# Designing a nanobody against ribosomal protein bS20

The target was the bacterial small ribosomal subunit protein bS20.

Target sequence: MANTKSAEKRMRQSERRRMMNRQARSQMRTEIKKFRSLVEEKKFDQARSMLPGVYGIIDRTVKKGVIHQNTAARYKSRLTLHLNQSAS

Starting nanobody: QVQLVESGGGLVQPGGSLRLSCAASGFTYSDDWEGWFRQDPGKEREFVAALNTKTGGRAYADSVKGRFTISRDNAKNTLYLQMNNPKPEDTAVYYCARDDIVFDPDDPDDYDYWGQGTQVTVSS

Co-folded model of the target and the binder:
Amino acid sequence: MANTKSAEKRMRQSERRRMMNRQARSQMRTEIKKFRSLVEEKKFDQARSMLPGVYGIIDRTVKKGVIHQNTAARYKSRLTLHLNQSAS
Amino acid sequence: QVQLVESGGGLVQPGGSLRLSCAASGFTYSDDWEGWFRQDPGKEREFVAALNTKTGGRAYADSVKGRFTISRDNAKNTLYLQMNNPKPEDTAVYYCARDDIVFDPDDPDDYDYWGQGTQVTVSS
């Protein structure tokens, strides 16, 4: 009872942070899936042109603290390998 | 081509048991989340359980903890949901889902690959 206002403040802050994290994750997820779609459609020039931008989004998501550095490294490696194996 | 195929649905009595299967093919990644979701007509999909294929980490909805068990057979690339002591409110179409870019394993929006669904009906 004594900390009801503090609990409400923490809940509002937690909800705002959850929404911001969801937006960052959704953006990163969308760009990765878009890249994979280009590779699956054999649009390799477009995929290769897109790759630096996708790396940038993944790196920014790490800097925001939304994903761990090891997770980002795994996603980047899979993107590059997928393109190189498909395009060869 | 990736594919998920559910099976094992049907009619079950309250307090009985049923095991759902989800056979996966065409997936090449080794660190994925696989999940079970369920849906009544006109409602949003509800999280049931999820499992990470590399770490073995598991998550369950509170409504099924202690009654349902998620597992997989790595050799068959098949995900299972063991449904013990089902209740009438567990009646739904059950879907399996899989994706390697999953931030919240209980969020259906994090999964792009879905099976066709299998009906489970719990009646007295």

All structures and binding effects here are model predictions, and experiments might show something different.

## The CDR3 loop

Trial 1 made D104L+D110G+Y111Q in the binder's CDR3 (numbered sequentially along the chain), and was predicted to be harmful. The changes removed two acids and an aromatic ring. Neither this variant nor the start settled into a reliable pose, so contacts could not explain the result.

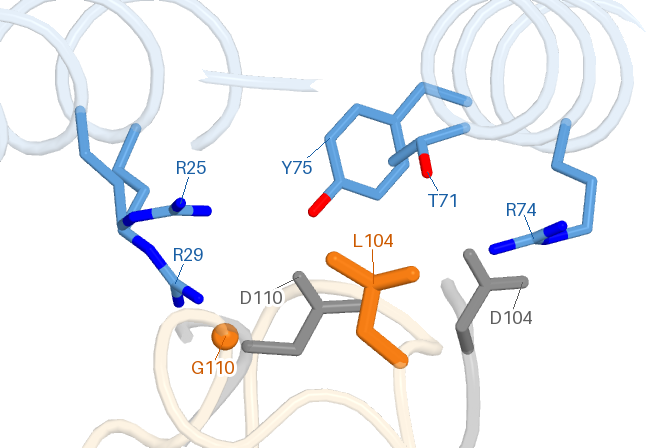
D104L and D110G near target R25, R29 and Y75, with the old binder overlaid on the new pose; old side chains are gray, new ones orange and target residues blue. In every panel, a dashed line is a polar contact in that particular model; the text goes by what most predictions agree on, which may be fewer bonds.

In trial 2, V102P+Y113V was also predicted to be harmful. Proline restricts a loop's backbone and valine is much smaller than tyrosine, but with the pose still uncertain, neither could be singled out.

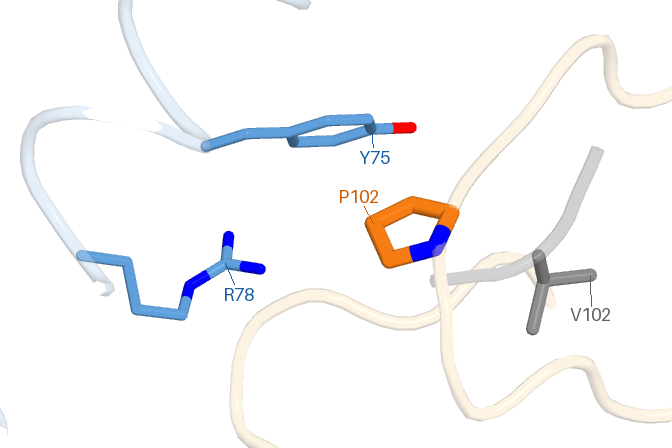
V102P with target Y75 and R78.

Y111V alone, in trial 3, came out as harmful in the prediction. The tyrosine may have supported the loop's shape, though there was no dependable interface to check that against.

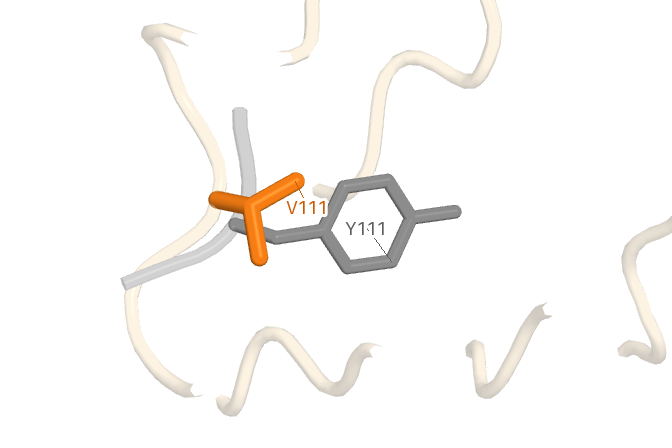
Y111V, with the old binder overlaid on the new pose and no target residue close enough to draw.

Trial 4 tried I101E, a change predicted to be harmful. Although bS20 is rich in arginine and lysine, trading this hydrophobic side chain for an acid did not produce a well-defined complex.

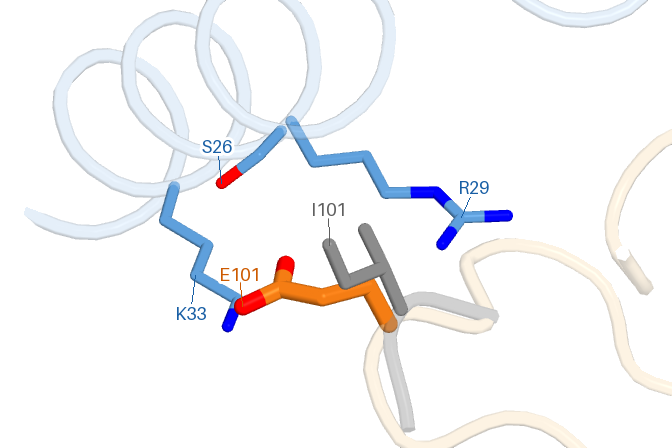
I101E near target S26, R29 and K33, with the old binder overlaid on the new pose.

For D104W, in trial 5, the predicted effect was neutral. The large ring left the pose unresolved, and the starting sequence remained the incumbent, the best design so far.

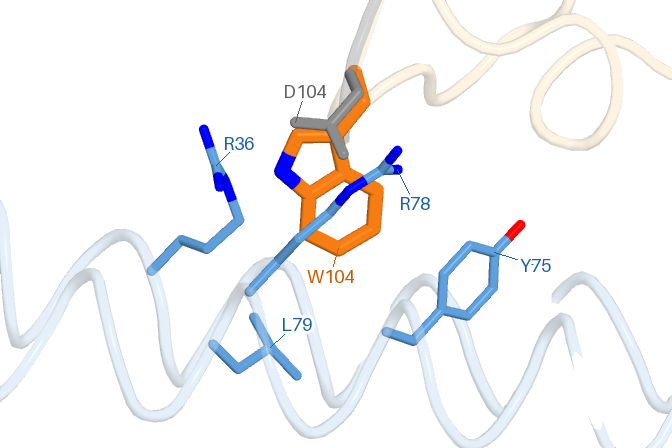
D104W near target R36, Y75, R78 and L79, with the old binder overlaid on the new pose.

## Binder positions 100 and 101

Trial 6 introduced D100F, which was predicted to be very helpful. A credible pose appeared, with the binder's F100 resting against the target's helical residues Y75, R78 and L79. Tyrosine, leucine and the hydrocarbon stem of arginine all offer nonpolar surface, which a phenyl ring can probably cover far better than a small, charged aspartate. This became the incumbent.

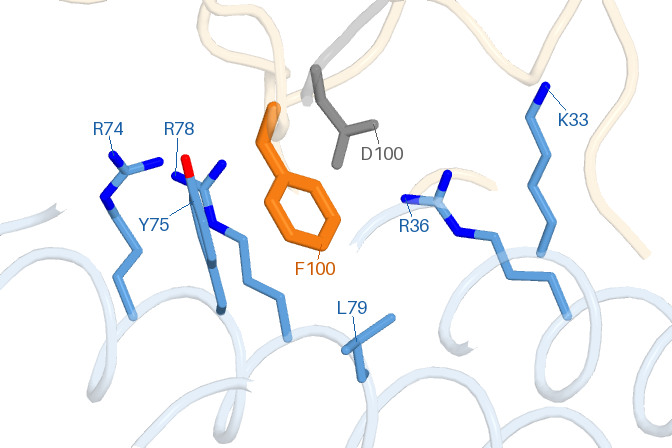
D100F among target K33, R36, R74, Y75, R78 and L79.

Next door, trial 7's I101M was predicted to be harmful. Methionine kept the isoleucine's packing against target I32 and Y75 and added a backbone hydrogen bond with R29. The contacts did not account for the setback, and I101 stayed.

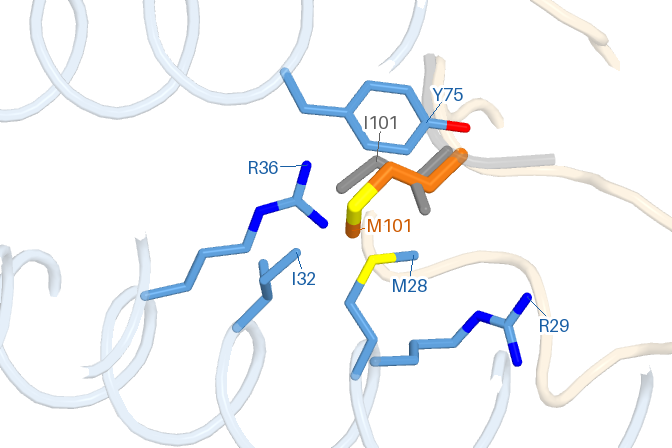
I101M with target M28, R29, I32, R36 and Y75.

Trial 8 combined Y29F+F100D+I101L, and the prediction was very harmful. In the incumbent, the binder's CDR1 residue Y29 lay against target R78 and L81, F100 against Y75, R78 and L79, and I101 against I32 and Y75. The variant had no reliable pose at all. Undoing trial 6 was the likeliest cause, though the other changes could have contributed.

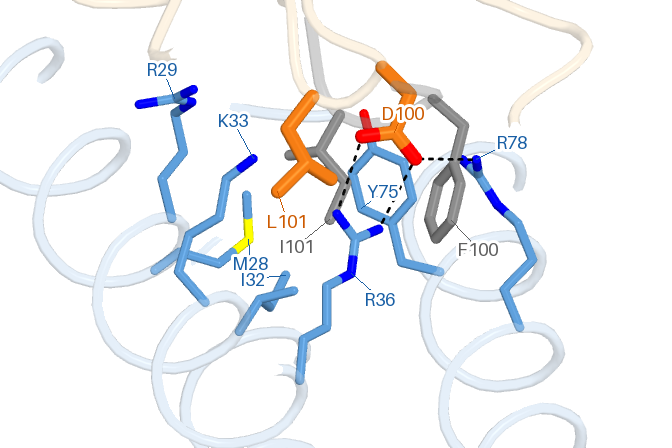
I101L and F100D with target I32, R36, Y75 and R78 among the surrounding residues.

## The C-terminal side of CDR3

D109E+D112Y, in trial 9, was predicted to be helpful. The binder's D112 had formed salt bridges with target K33 and R36. Tyrosine gave these up but still packed against both residues, and it reached E40 for further packing and a hydrogen bond. Position 109 stayed peripheral, going from grazing R29 and K33 to grazing only R29, while binder Y113 lost its hydrogen bond and packing with R36.

An uncharged ring with a hydroxyl plausibly suits this stretch of helix, where both charges occur, although the two changes were not separated. Both were carried into the new incumbent.

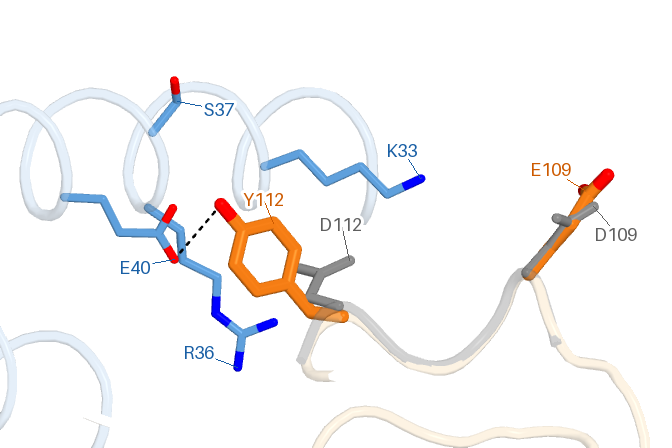
D112Y and D109E with target K33, R36, S37 and E40.

Trial 10 shortened that side chain with Y112N, and was predicted to be harmful. Asparagine touched only target R36, losing K33 and E40. The effects spread: binder F100 shifted from Y75 and L79 toward R36 and H82, and binder F103 lost R25. Tyrosine's size and reach therefore seemed to matter.

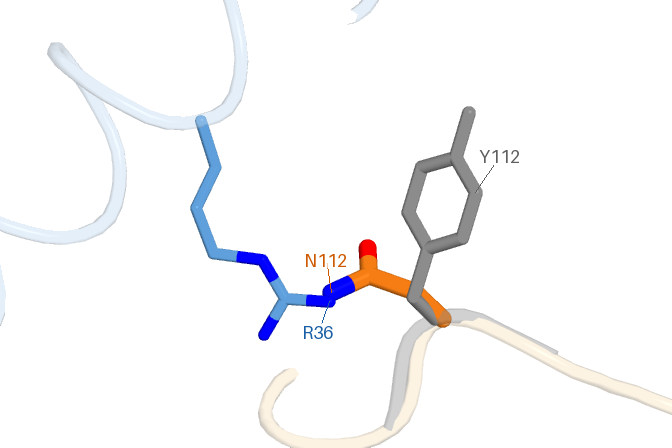
Y112N beside target R36, with the old binder overlaid on the new pose.

## The aromatic side chains of CDR3

In trial 11, F100D+F103L+Y112H was predicted to be very harmful. The binder's D100 made salt bridges with target R36 and R78 but lacked the ring's packing on Y75 and L79. L103 kept the phenylalanine's contacts with R25, M28 and I67 and added Y75. H112 retained R36 and the hydrogen bond to E40, but lost K33. New charge pairs apparently could not make up for replacing three large rings.

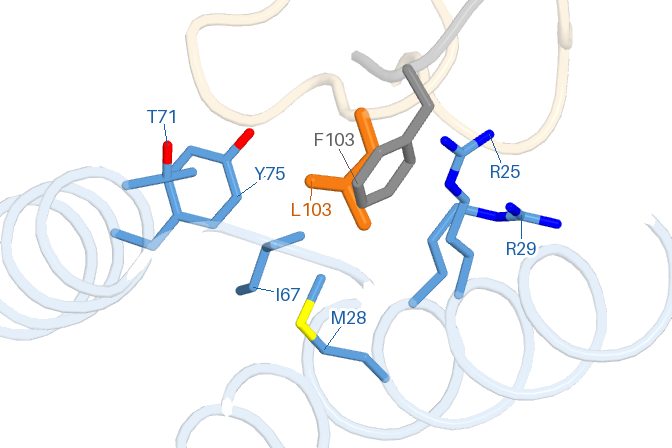
F103L with target R25, M28, R29, I67, T71 and Y75.

The prediction for trial 12, D31E+F100D+Y113F, was again very harmful. Binder position 31 remained at the fringe near target R78, and position 113 went from brushing R36, E40 and H82 to packing on H82. D100 paired with R36 and touched R78, but left Y75 and L79, while binder Y112 lost K33. The changes were not isolated, but the result agreed with trial 6 in favoring a ring over an acid at 100.

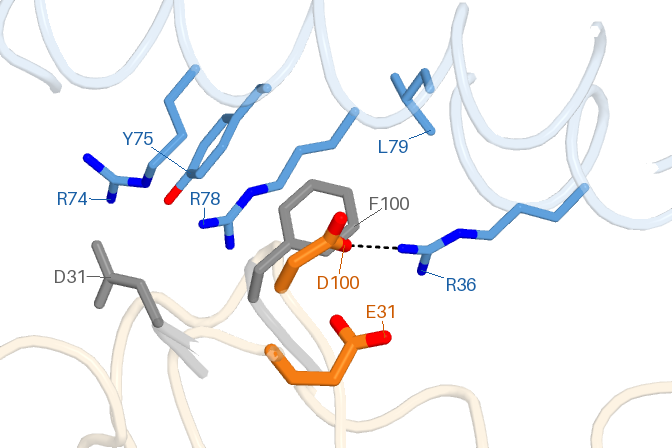
F100D and D31E with target R36, R74, Y75, R78 and L79.

Trial 13 added a single hydroxyl with F103Y, a change predicted to be very harmful. The binder's ring kept target R25 and I67, lost M28, and hydrogen-bonded to the backbone of V66 in a target loop. Elsewhere, binder F100 exchanged Y75 for R36, and Y112 lost its bond to E40. Accommodating the hydroxyl may have shifted CDR3 unfavorably in this sequence, though the contacts left the size of the effect unexplained.

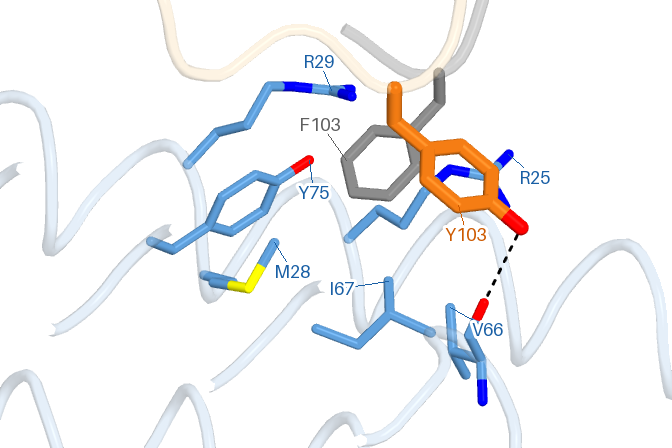
F103Y with target R25, M28, R29, V66, I67 and Y75.

## CDR1 together with CDR3

T28S+Y113R, in trial 14, was predicted to be harmful. The binder's R113 gained a salt bridge with target E40 and a hydrogen bond to H82, where tyrosine had made only light contact. However, S28 lost the threonine's slight touch on L81 and Q85, binder Y112 lost K33, and binder K54 came close to the like-charged R78. Those costs may have outweighed the new bonds.

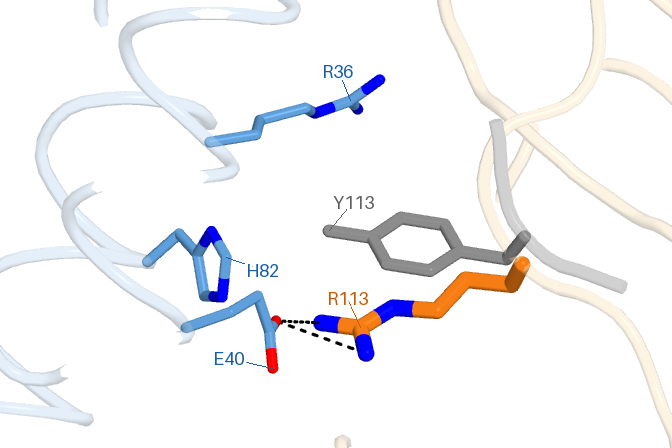
Y113R with target R36, E40 and H82.

Trial 15 made S30T+D32E+Y113G, with a very harmful predicted effect. The binder's T30 gained a backbone hydrogen bond with target R78, which serine had only skimmed, and binder F27 and Y29 picked up H82. But E32 did not keep the aspartate's salt bridge to R78, and G113 made no lasting contact. Glycine may also have loosened the base of CDR3; the individual effects could not be separated.

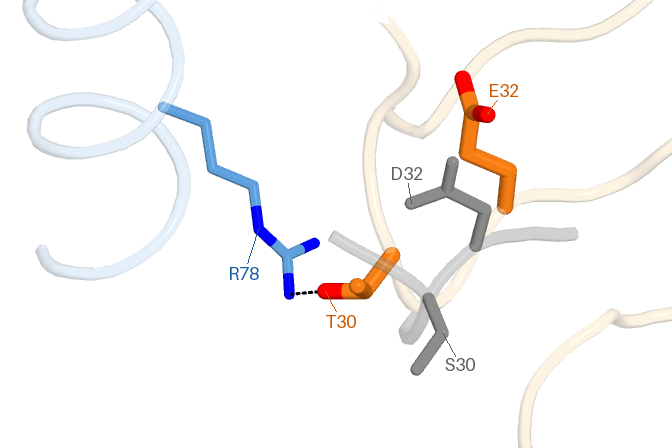
D32E and S30T beside target R78.

Trial 16 brought together Y29F+I101M+F103Y, and was predicted to be very helpful. The binder's F29 kept target R78 and L81 and added H82. M101 traded I32 for L79, stayed against Y75, and made backbone hydrogen bonds with R29 and Y75. Y103 kept R25 and I67 and exchanged M28 for T71, without the V66 bond seen in trial 13. Binder F100 left Y75 and gained R36, H82 and a backbone hydrogen bond with R78. The binder's D32 lost its salt bridge to R78, and Y112 its bond to E40.

I101M and F103Y had each been predicted to be harmful alone in earlier backgrounds, and Y29F was never tried by itself. The changes may have allowed CDR1 and CDR3 to settle into a better joint fit, so the credit belonged to the set. All three were kept.

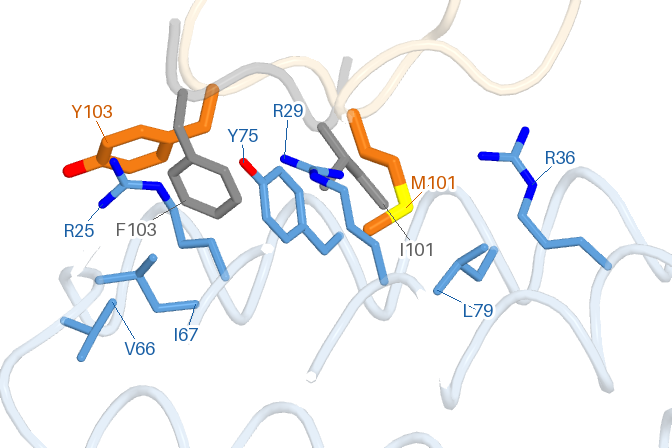
F103Y and I101M with target R25, R29, R36, V66, I67, Y75 and L79.

## What bS20 wants from a binder

The best design overall came from trial 16 and carried Y29F+D100F+I101M+F103Y+D109E+D112Y. It was predicted to bind far better than the start, with a confidently modelled interface.

Final nanobody: QVQLVESGGGLVQPGGSLRLSCAASGFTFSDDWEGWFRQDPGKEREFVAALNTKTGGRAYADSVKGRFTISRDNAKNTLYLQMNNPKPEDTAVYYCARDFMVYDPDDPEDYYYWGQGTQVTVSS

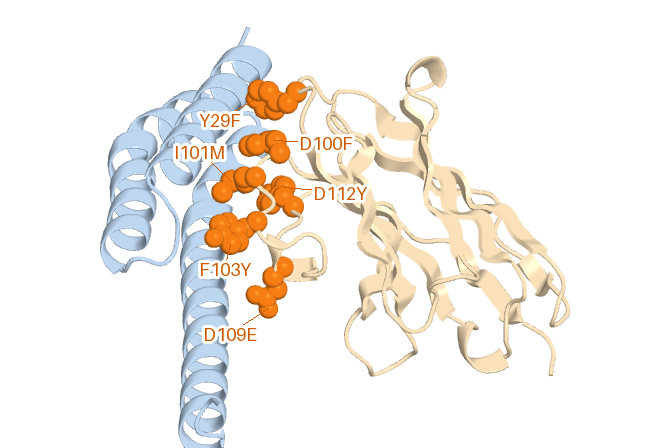
The whole final complex, with the target pale blue, the binder pale orange and side chains that differ from the start as orange spheres.

The predictions favored a hydrophobic center, above all a phenyl ring at binder position 100 against target R36, R78, L79 and H82. Beside it, they favored F29 on target R78, L81 and H82, M101 on Y75 and L79, and Y103 on R25, I67 and T71, taken as a combination. At binder position 112, a large ring against target R36 did better than a short amide.

Acids surrounded that center in the final model. Binder D31 paired with target R78, D99 with R36, D104 with R22 and R25, D107 with R22, and D110 with R29. Polar side chains completed the rim, with hydrogen bonds from binder T28 to target Q85, E109 to S26, and Y113 to E40 and H82. Most of these roles were not tested individually.

The predictions argued against acids at binder positions 100 and 101, against shrinking Y111 or Y112, and against adopting M101 or Y103 alone. Even on this strongly basic target, they favored keeping the central nonpolar packing over trading it for more salt bridges.